A helical glutamate, gripped by the starting antibody Fv through both backbone and side chains, marked this site on Shewanella 5-carboxymethyl-2-hydroxymuconate isomerase. All structures and binding outcomes here were predicted by a model, not measured.

Target: MPHCVIEYSAPLAELIDIPKLVKETHQGAIDSGLFESKAIKIRAHRCDDFLMGTEPDDNFIHIRLSIMPDRSNEQKTVLLERIYANIVALTSDVNSVTIEILDIDSQHYFKALAPS

Starting Fv: VH: EVQLVQSGAEVKKPGASVKVSCKASGYTFTGHLIHWVRQAPGQGLEWIGYILPSTGVTTYRRKFQGRVTMTADTSTSTVYMELSSLRSEDTAVYYCARLLDGTESGRPLAYWGQGTLVTVSS VL: DVQVTQSPSSLSASVGDRVTITCRSSQSLDQFVNEGSLSWYLHKPGKAPQLLIYEISNRASGVPDRFSGSGSGTDFTLTISSLQPEDFATYYCQQSVLFLITFGQGTKVEIK

Backbone model:
């Protein structure tokens, strides 16, 4: 934990460096100081079918970050700040960039780790 | 009751450093940012930056980048702000401050320390 | 860098007067949902600043209802409906956009 899913509209695959977006989002989570870097799991999903209100040519990026529920509101705000700071240069021309932090149900979270 | 209590006045020479402390009580220390604001004589309020005590993460206004260092000691619920390479224009009252609870936007600073006068003179 | 400009820099007024102070931001606060907003402070020599108004129009706890705030976009106003002897002070607006805090240069309200 944490788990991060990046959803993006398919046209962005040709307009921005998606692997770099993943790396910069990961670095933002590291920069918050809230997590062990090894614990951060991140992936990106291309959305081939999407609508942006009434704007057929608009693109989006939505970042959903699931975390343990023991962080304060100001800690979560710093997390948002650091993620945005790392991605802003890459995403400045994207019509909608949103970041959402979700607390998980920690009593029903299972994790098994291979030895490293 | 939220309280922020700062260290006493300091007199320094140009080129020296100063370290001001801010001891917090009455709330969960690690859950809130501590901001620093100063006011030079005859001047307005000037935001310096903040620290998140739980992680040590800081943000500094560009003007102070490279000269300011903020640290926190969670065992004593104390934040420190160190300003180096002091100049006469750094003479000011320095305040620590904390945001109002539950604010959605605007970062309103509701809780303030009493202020620490730092005088830089040759 | 976002700049915040107050007007006027100083004013003279009498007890009972209506006082209006304006604050202009170089950048619209509407661009960043749940982030951009504006607060007002009162500051007297020898004392810490006091939060008066937050999130444009909300009075902080214990602040008398003669203080009100309004505005949107780039233009914001603090109004004191009937000035009292304890209101002679310097007033600051404070903006936060992109996680940084900026104060206006201040407006000194003096007794006429």
């Amino acid at each position: 934990m944490p788990h991060c899913v990046i959803e993006y509209s398919a046209p962005l695959a040709e307009l921005i460096d998606i692997p770099k977006l993943v790396k910069e989002t990961h670095q933002g989570a590291i920069d918050s100081g809230l997590f062990e870097s090894k614990a951060i799991k991140i992936r990106a999903h291309r959305c081939d079918d999407f609508l942006m209100g009434t704007e057929p040519d608009d693109n989006f990026i939505h970042i959903r970050l699931s975390i343990m529920p023991d962080r304060s509101n100001e800690q979560k705000t710093v997390l948002l700040e650091r993620i945005y700071a790392n991605i802003v240069a890459l995403t400045s021309d994207v019509n909608s960039v949103t970041i959402e932090i979700l607390d998980i149900d920690s009593q029903h979270y299972f994790k098994a780790l291979a030895p490293s | 009751e939220v309280q922020l209590v700062q260290s006493g006045a300091e007199v320094k020479k140009p080129g020296a450093s100063v370290k001001v402390s801010c001891k917090a009580s009455g709330y969960t220390f690690t859950g809130h940012l501590i901001h620093w604001v100063r006011q030079a004589p005859g001047q307005g309020l000037e935001w310096i930056g903040y620290i998140l005590p739980s992680t040590g993460v800081t943000t500094y206004r560009r003007k102070f980048q490279g000269r300011v260092t903020m640290t926190a000691d969670t065992s004593t619920s104390t934040v420190y702000m160190e300003l180096s390479s002091l100049r006469s224009e750094d003479t000011a009252v320095y305040y620590c401050a904390r945001l109002l609870d539950g604010t959605e936007s605007g970062r309103p600073l509701a809780y303030w320390g009493q202020g620490t006068l730092v005088t830089v003179s040759s | 860098d976002v700049q915040v400009t107050q007007s006027p820099s100083s004013l003279s007024a009498s007890v009972g007067d209506r006082v209006t102070i304006t604050c202009r931001s170089s950048q619209s606060l509407d661009q960043f949902v749940n982030e951009g907003s504006l607060s007002w402070y009162l500051h007297k020599p020898g004392k810490a600043p006091q939060l008066l108004i937050y999130e444009i129009s909300n009075r902080a706890s214990g602040v008398p209802d003669r203080f009100s705030g309004s505005g949107s976009g780039t233009d914001f106003t603090l109004t004191i409906s009937s000035l009292q002897p304890e209101d002679f002070a310097t007033y600051y607006c404070q903006q936060s956009v992109l996680f940084l805090i900026t104060f206006g240069q201040g407006t000194k309200v003096e007794i006429k």

Numbering is sequential along each chain, and residues without a VH or VL label belong to the target. At the start, VH His32, VH Leu33 and VH Leu99 surrounded that glutamate, Glu74. Further along the helix, VH Leu52 lay against Gln75 and Val78, while VH Tyr50, VH Arg107 and VL Phe99 met Glu81.

## Round 1: VH 55

VH Thr55Val replaced a CDR-H2 threonine that rested on Gly33 and Leu34. The variant scored level with the starting design, which remained the running best. Valine touched only Gly33, suggesting that the hydroxyl and the Leu34 contact mattered little.

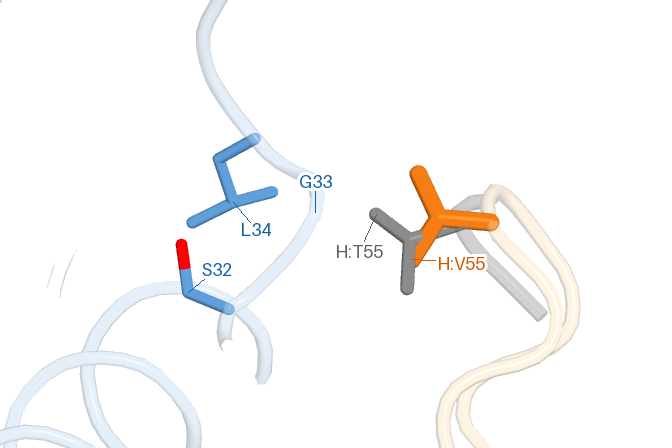
VH Thr55Val beside Ser32, Gly33 and Leu34, with the old side chain gray, the new one orange and target residues blue. Dashes in these pictures mark polar contacts in a single prediction; the description keeps to bonds found in a majority of the models.

## Round 2: VH 34 and 107, VL 60

VH Ile34Met and VL Ala60Leu changed residues with no steady target contact, while VH Arg107Tyr replaced the salt-bridge partner of Glu81. Predicted affinity held about steady, and the swaps were not kept. The tyrosine leaned on Thr77, and VH Tyr50 lost its hydrogen bond to Glu81. The new packing may have offset the lost polar contacts.

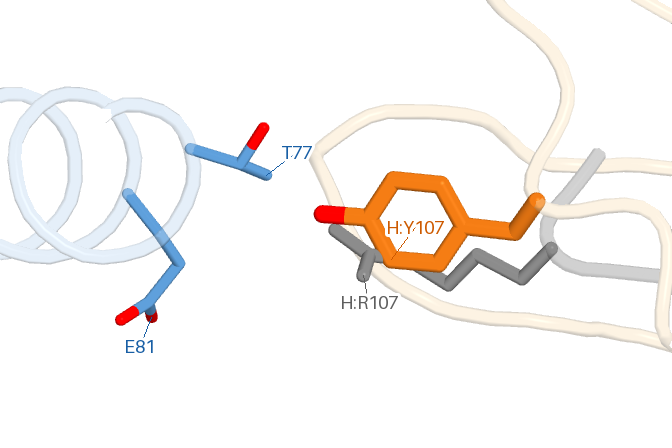
VH Arg107Tyr with Thr77 and Glu81.

## Round 3: VH 31, 32 and 55

VH Gly31Leu, VH His32Arg and VH Thr55Leu came together. The glycine backbone had hydrogen-bonded to Ser72, the histidine to Glu74, and the threonine had touched Gly33 and Leu34. This variant underperformed the running best in silico. Arginine formed a salt bridge with Glu74 and both leucines packed against the target, but VH Ser54 lost its bond to Gln75. The added bulk may have shifted the loops.

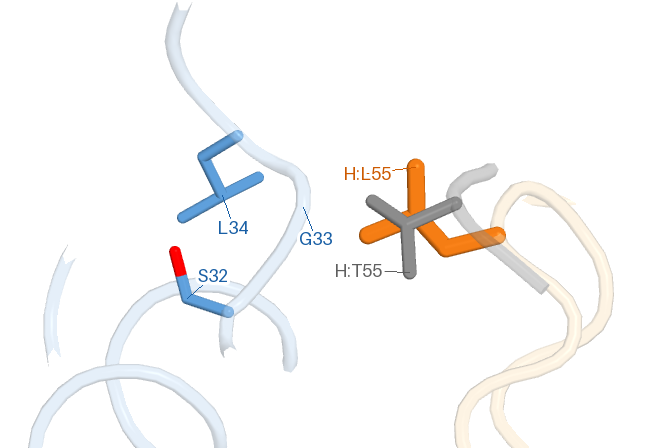
VH Thr55Leu with Ser32, Gly33 and Leu34.

## Round 4: VH 33

VH Leu33Thr altered a CDR-H1 residue that lay against Glu74 and bonded to it through the backbone. Predicted affinity rose, making this the running best. Threonine kept the backbone bond and added a side-chain hydrogen bond, and its hydroxyl probably suited the carboxylate better than leucine's hydrocarbon had. Elsewhere, VH Val57 reached Val78, VH Thr59 bonded to Glu81, and VL Phe99 met Thr77.

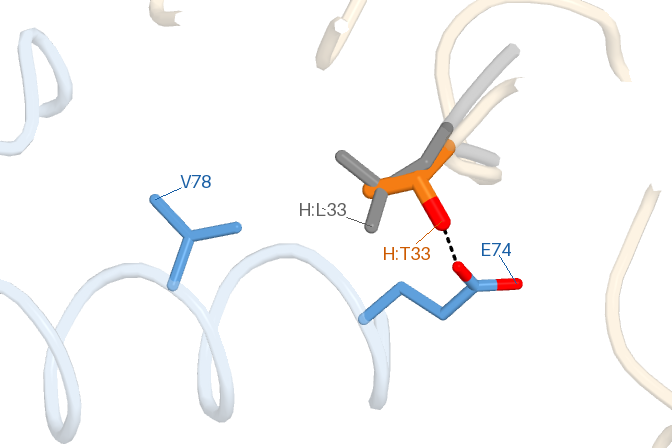
VH Leu33Thr with Glu74 and Val78.

## Round 5: VH 55

VH Thr55Val was tried on the new background, where the threonine still touched Gly33 and Leu34. It came out about even with the running best and was not retained. Valine again met only Gly33, and VH Val57 slipped away from Ser32 and Val78, so these contacts seemed dispensable.

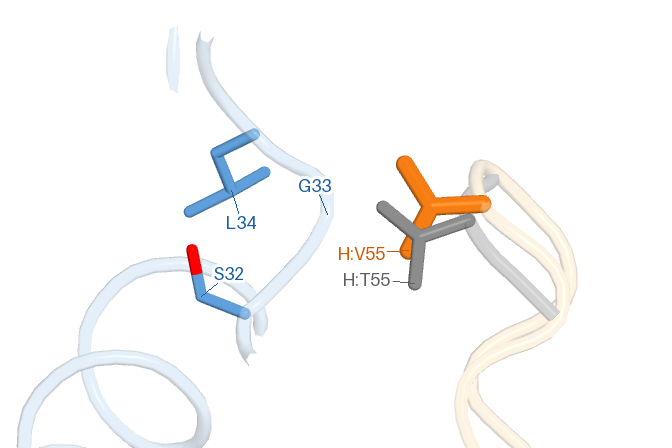
VH Thr55Val near Ser32, Gly33 and Leu34.

## Round 6: VH 54 and 59, VL 98

The swaps were VH Ser54Asn, VH Thr59Asp and VL Leu98Val. The serine had hydrogen-bonded to Gln75, the threonine to Glu81 and Arg82, and the leucine had rested on Tyr84. The combination scored below the running best. Asparagine and valine kept the existing partners, but aspartate lost the threonine's bonds and put a negative charge near Glu81. Repulsion was a plausible cause, though this swap was never tested alone.

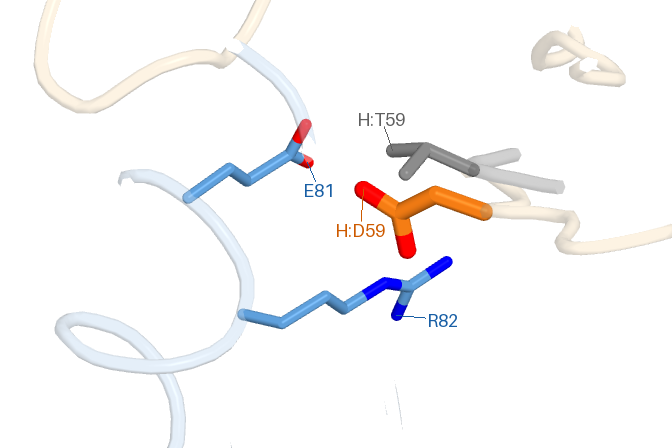
VH Thr59Asp with Glu81 and Arg82.

## Round 7: VH 54

VH Ser54Glu lengthened and charged a side chain that hydrogen-bonded to Gln75. Predicted affinity fell relative to the running best. Glutamate also bonded to Gln75, so the contacts did not explain the drop.

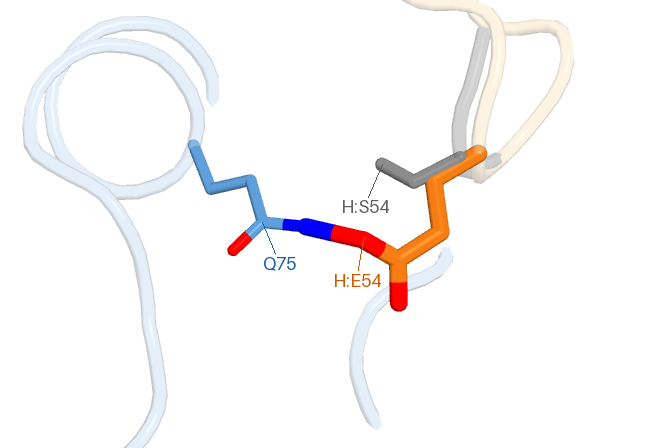
VH Ser54Glu beside Gln75.

## Round 8: VH 52

VH Leu52Thr shortened the CDR-H2 side chain covering Gln75 and Val78. The variant came out far behind the running best in the prediction. Threonine hardly reached either residue, which suggested that this patch needed leucine's length and hydrophobic surface. A new contact between VH Thr103 and Asn73 evidently did not compensate.

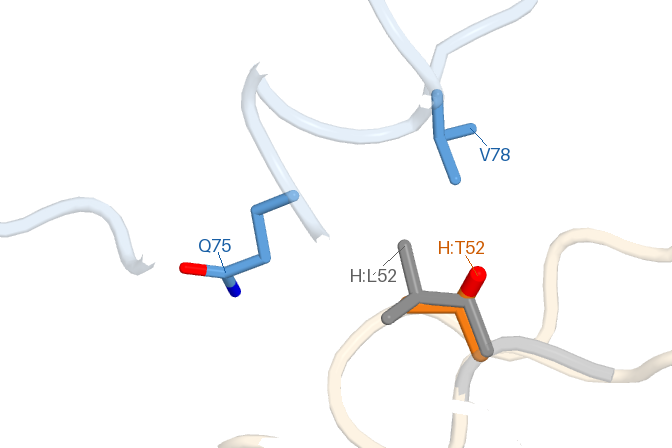
VH Leu52Thr with Gln75 and Val78.

## Round 9: VH 31, 54 and 55

VH Gly31Asp, VH Ser54Glu and VH Thr55Val were combined. The glycine backbone had bonded to Ser72, the serine to Gln75, and the threonine had lain on Gly33 and Leu34. The variant outperformed the running best in silico, and all three swaps were carried forward.

Aspartate kept the backbone bond and also packed against Ser72, glutamate formed a salt bridge with Arg71, and valine touched Gly33. The VH Thr30 backbone gained a bond to Gln75. Since the glutamate alone had scored lower and the valine alone had been neutral, the gain probably involved the aspartate or an interplay among the swaps.

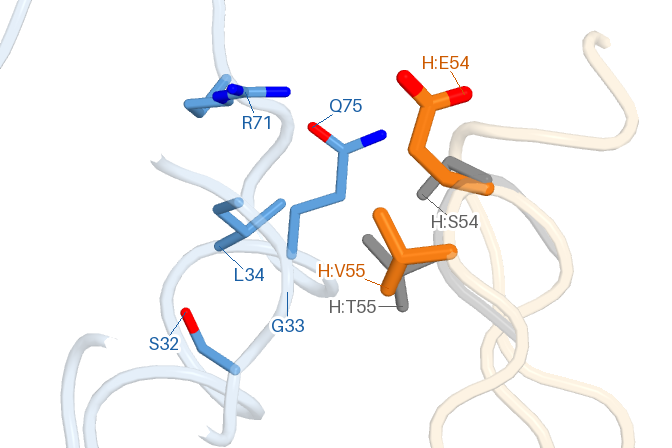
VH Thr55Val and VH Ser54Glu with Ser32, Gly33, Leu34, Arg71 and Gln75.

## Round 10: VH 31, 100 and 107

This round joined VH Asp31Thr, VH Leu100Gly and VH Arg107Tyr. The aspartate had engaged Ser72, the arginine had paired with Glu81, and the leucine had no lasting target contact. The design scored far below the running best. Threonine's packing moved to Gln75 and tyrosine settled on Thr77, while the Glu81 salt bridge and the VH Thr30 bond to Gln75 disappeared. Either loss, or a CDR-H3 loosened by glycine, could have contributed.

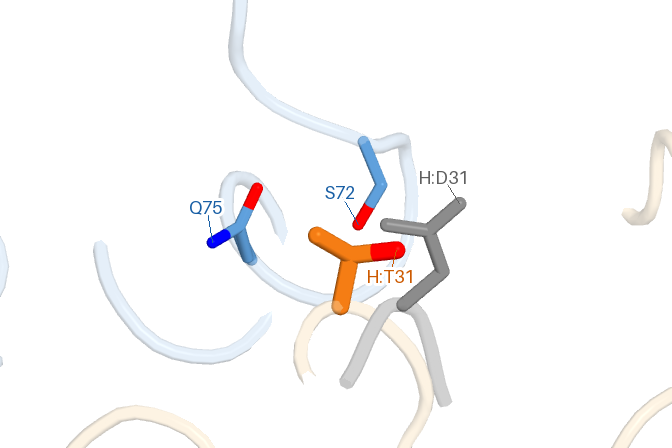
VH Asp31Thr with Ser72 and Gln75.

## Round 11: VH 31 and 55, VL 98

VH Asp31Gly and VH Val55Thr restored starting residues at the Ser72 and Gly33 contacts, and VL Leu98Gly removed a side chain lying on Tyr84. Predicted affinity fell steeply from the running best. The Fv could not be placed reliably, leaving no contacts to interpret. Both restored residues had been tolerated earlier, which cast suspicion on the VL glycine without isolating it.

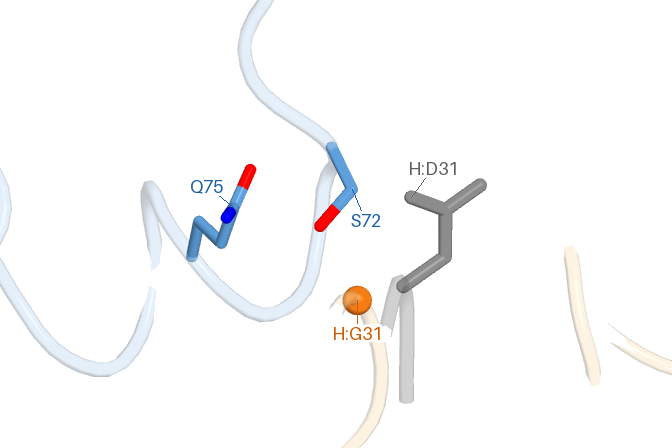
VH Asp31Gly with Ser72 and Gln75.

## Round 12: VH 31

VH Asp31Thr, now alone, replaced the aspartate nestled against Ser72. It underperformed the running best in silico by a wide margin. The backbone bond to Ser72 survived, but the side chain packed against Gln75, and the bonds from VH Thr30 to Gln75 and from VH His32 to Glu74 were lost. Threonine's branch close to the backbone may have displaced CDR-H1, which could also account for much of round 10.

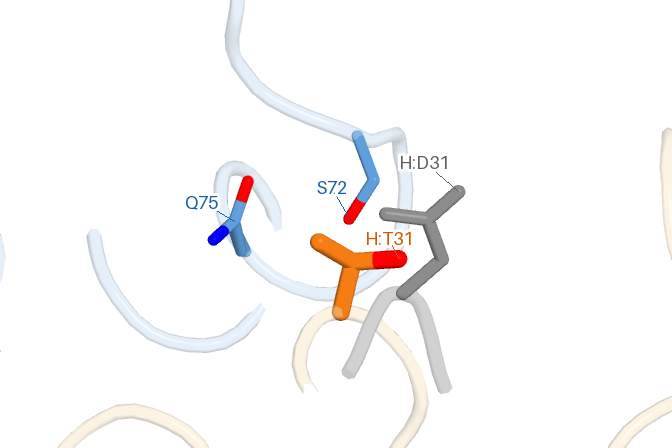
VH Asp31Thr near Ser72 and Gln75.

## Round 13: VH 34 and 108, VL 98

VH Ile34Met and VH Pro108Val changed residues without stable target contacts, and VL Leu98Met changed one resting on Tyr84. The variant came out ahead in the prediction and became the running best. VL Met98 stayed on Tyr84, and the new VH residues still made no steady contact. VH Thr59 lost its bond to Glu81, and VH Asp101 drew near the like-charged Glu74. These contacts did not explain the gain, and no single swap could be credited.

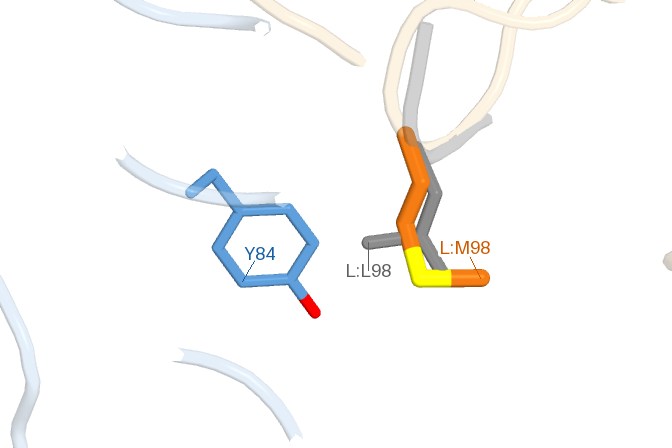
VL Leu98Met beside Tyr84.

## Round 14: VH 54

VH Glu54Ser reverted the glutamate that paired with Arg71 and lay against Gln75. Predicted affinity was essentially unchanged, so the running best kept glutamate. Serine hydrogen-bonded to Gln75, apparently an adequate substitute for the salt bridge.

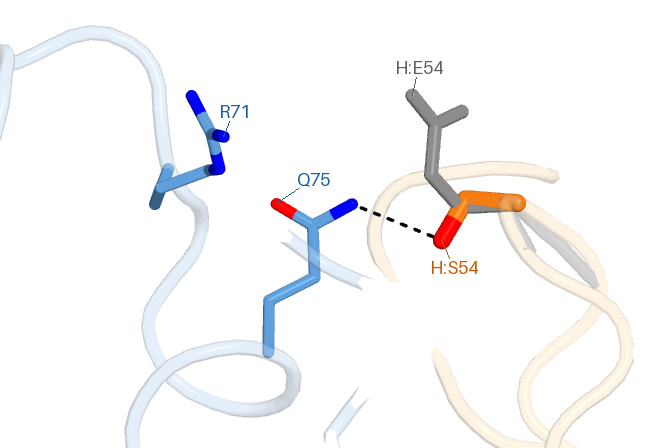
VH Glu54Ser with Arg71 and Gln75.

## Round 15: VH 33 and 58, VL 99

VH Thr33His, VH Thr58Glu and VL Phe99Arg were made together. VH Thr33 had bonded to Glu74, the VH Thr58 backbone to Arg82, and the phenylalanine had covered Thr77, Leu80, Glu81 and Tyr84. The variant scored far below the running best. No trustworthy bound arrangement emerged, so its contacts were unknown. Histidine may have crowded Glu74, or arginine may have been a poor match for the partly hydrophobic patch under the ring.

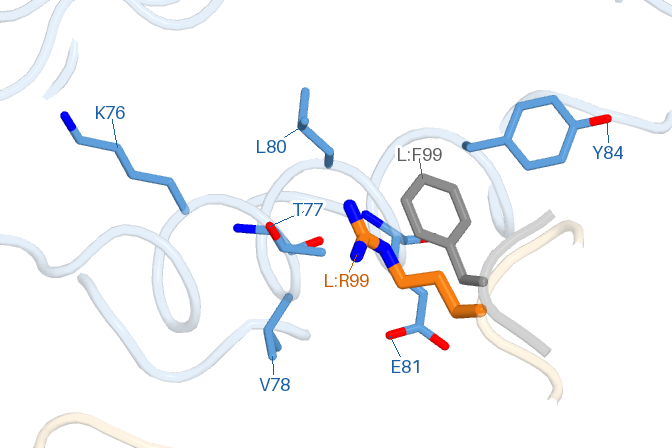
VL Phe99Arg, laid onto the earlier design's pose, with Thr77, Leu80, Glu81 and Tyr84.

## The resulting design

The overall best came from round 13 and scored far above the start, with a confidently predicted interface. It carried VH Gly31Asp, VH Leu33Thr, VH Ile34Met, VH Ser54Glu, VH Thr55Val, VH Pro108Val and VL Leu98Met.

Final Fv: VH: EVQLVQSGAEVKKPGASVKVSCKASGYTFTDHTMHWVRQAPGQGLEWIGYILPEVGVTTYRRKFQGRVTMTADTSTSTVYMELSSLRSEDTAVYYCARLLDGTESGRVLAYWGQGTLVTVSS VL: DVQVTQSPSSLSASVGDRVTITCRSSQSLDQFVNEGSLSWYLHKPGKAPQLLIYEISNRASGVPDRFSGSGSGTDFTLTISSLQPEDFATYYCQQSVMFLITFGQGTKVEIK

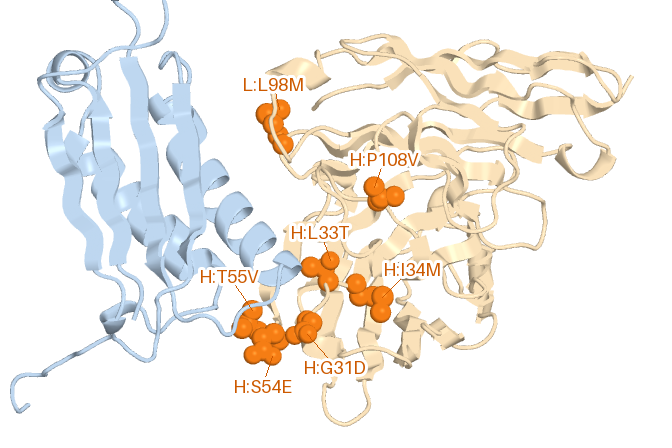
The final complex, with the target pale blue, the binder pale orange and side chains that differ from the start as orange spheres.

## What the predictions favored

The modelled interface rested on the helix from Glu74 to Tyr84 and the loop before it. Single swaps gave the clearest preferences: a small hydrogen-bonding threonine at VH 33 for Glu74, a hydrophobic leucine at VH 52 to reach Gln75 and Val78, and aspartate over threonine at VH 31 beside Ser72. Combined swaps suggested, less firmly, keeping an aromatic ring at VL 99 and a sizeable hydrophobic residue at VL 98 against Tyr84, with a neutral hydrogen-bonding residue at VH 59 for Arg82.

VH 55 accepted threonine or valine, and VH 54 accepted serine or, depending on the background, glutamate. The predictions argued most clearly against threonine at VH 31 or VH 52, and more tentatively against an acid at VH 59 near Glu81 or stripping the hydrophobic cover from Tyr84.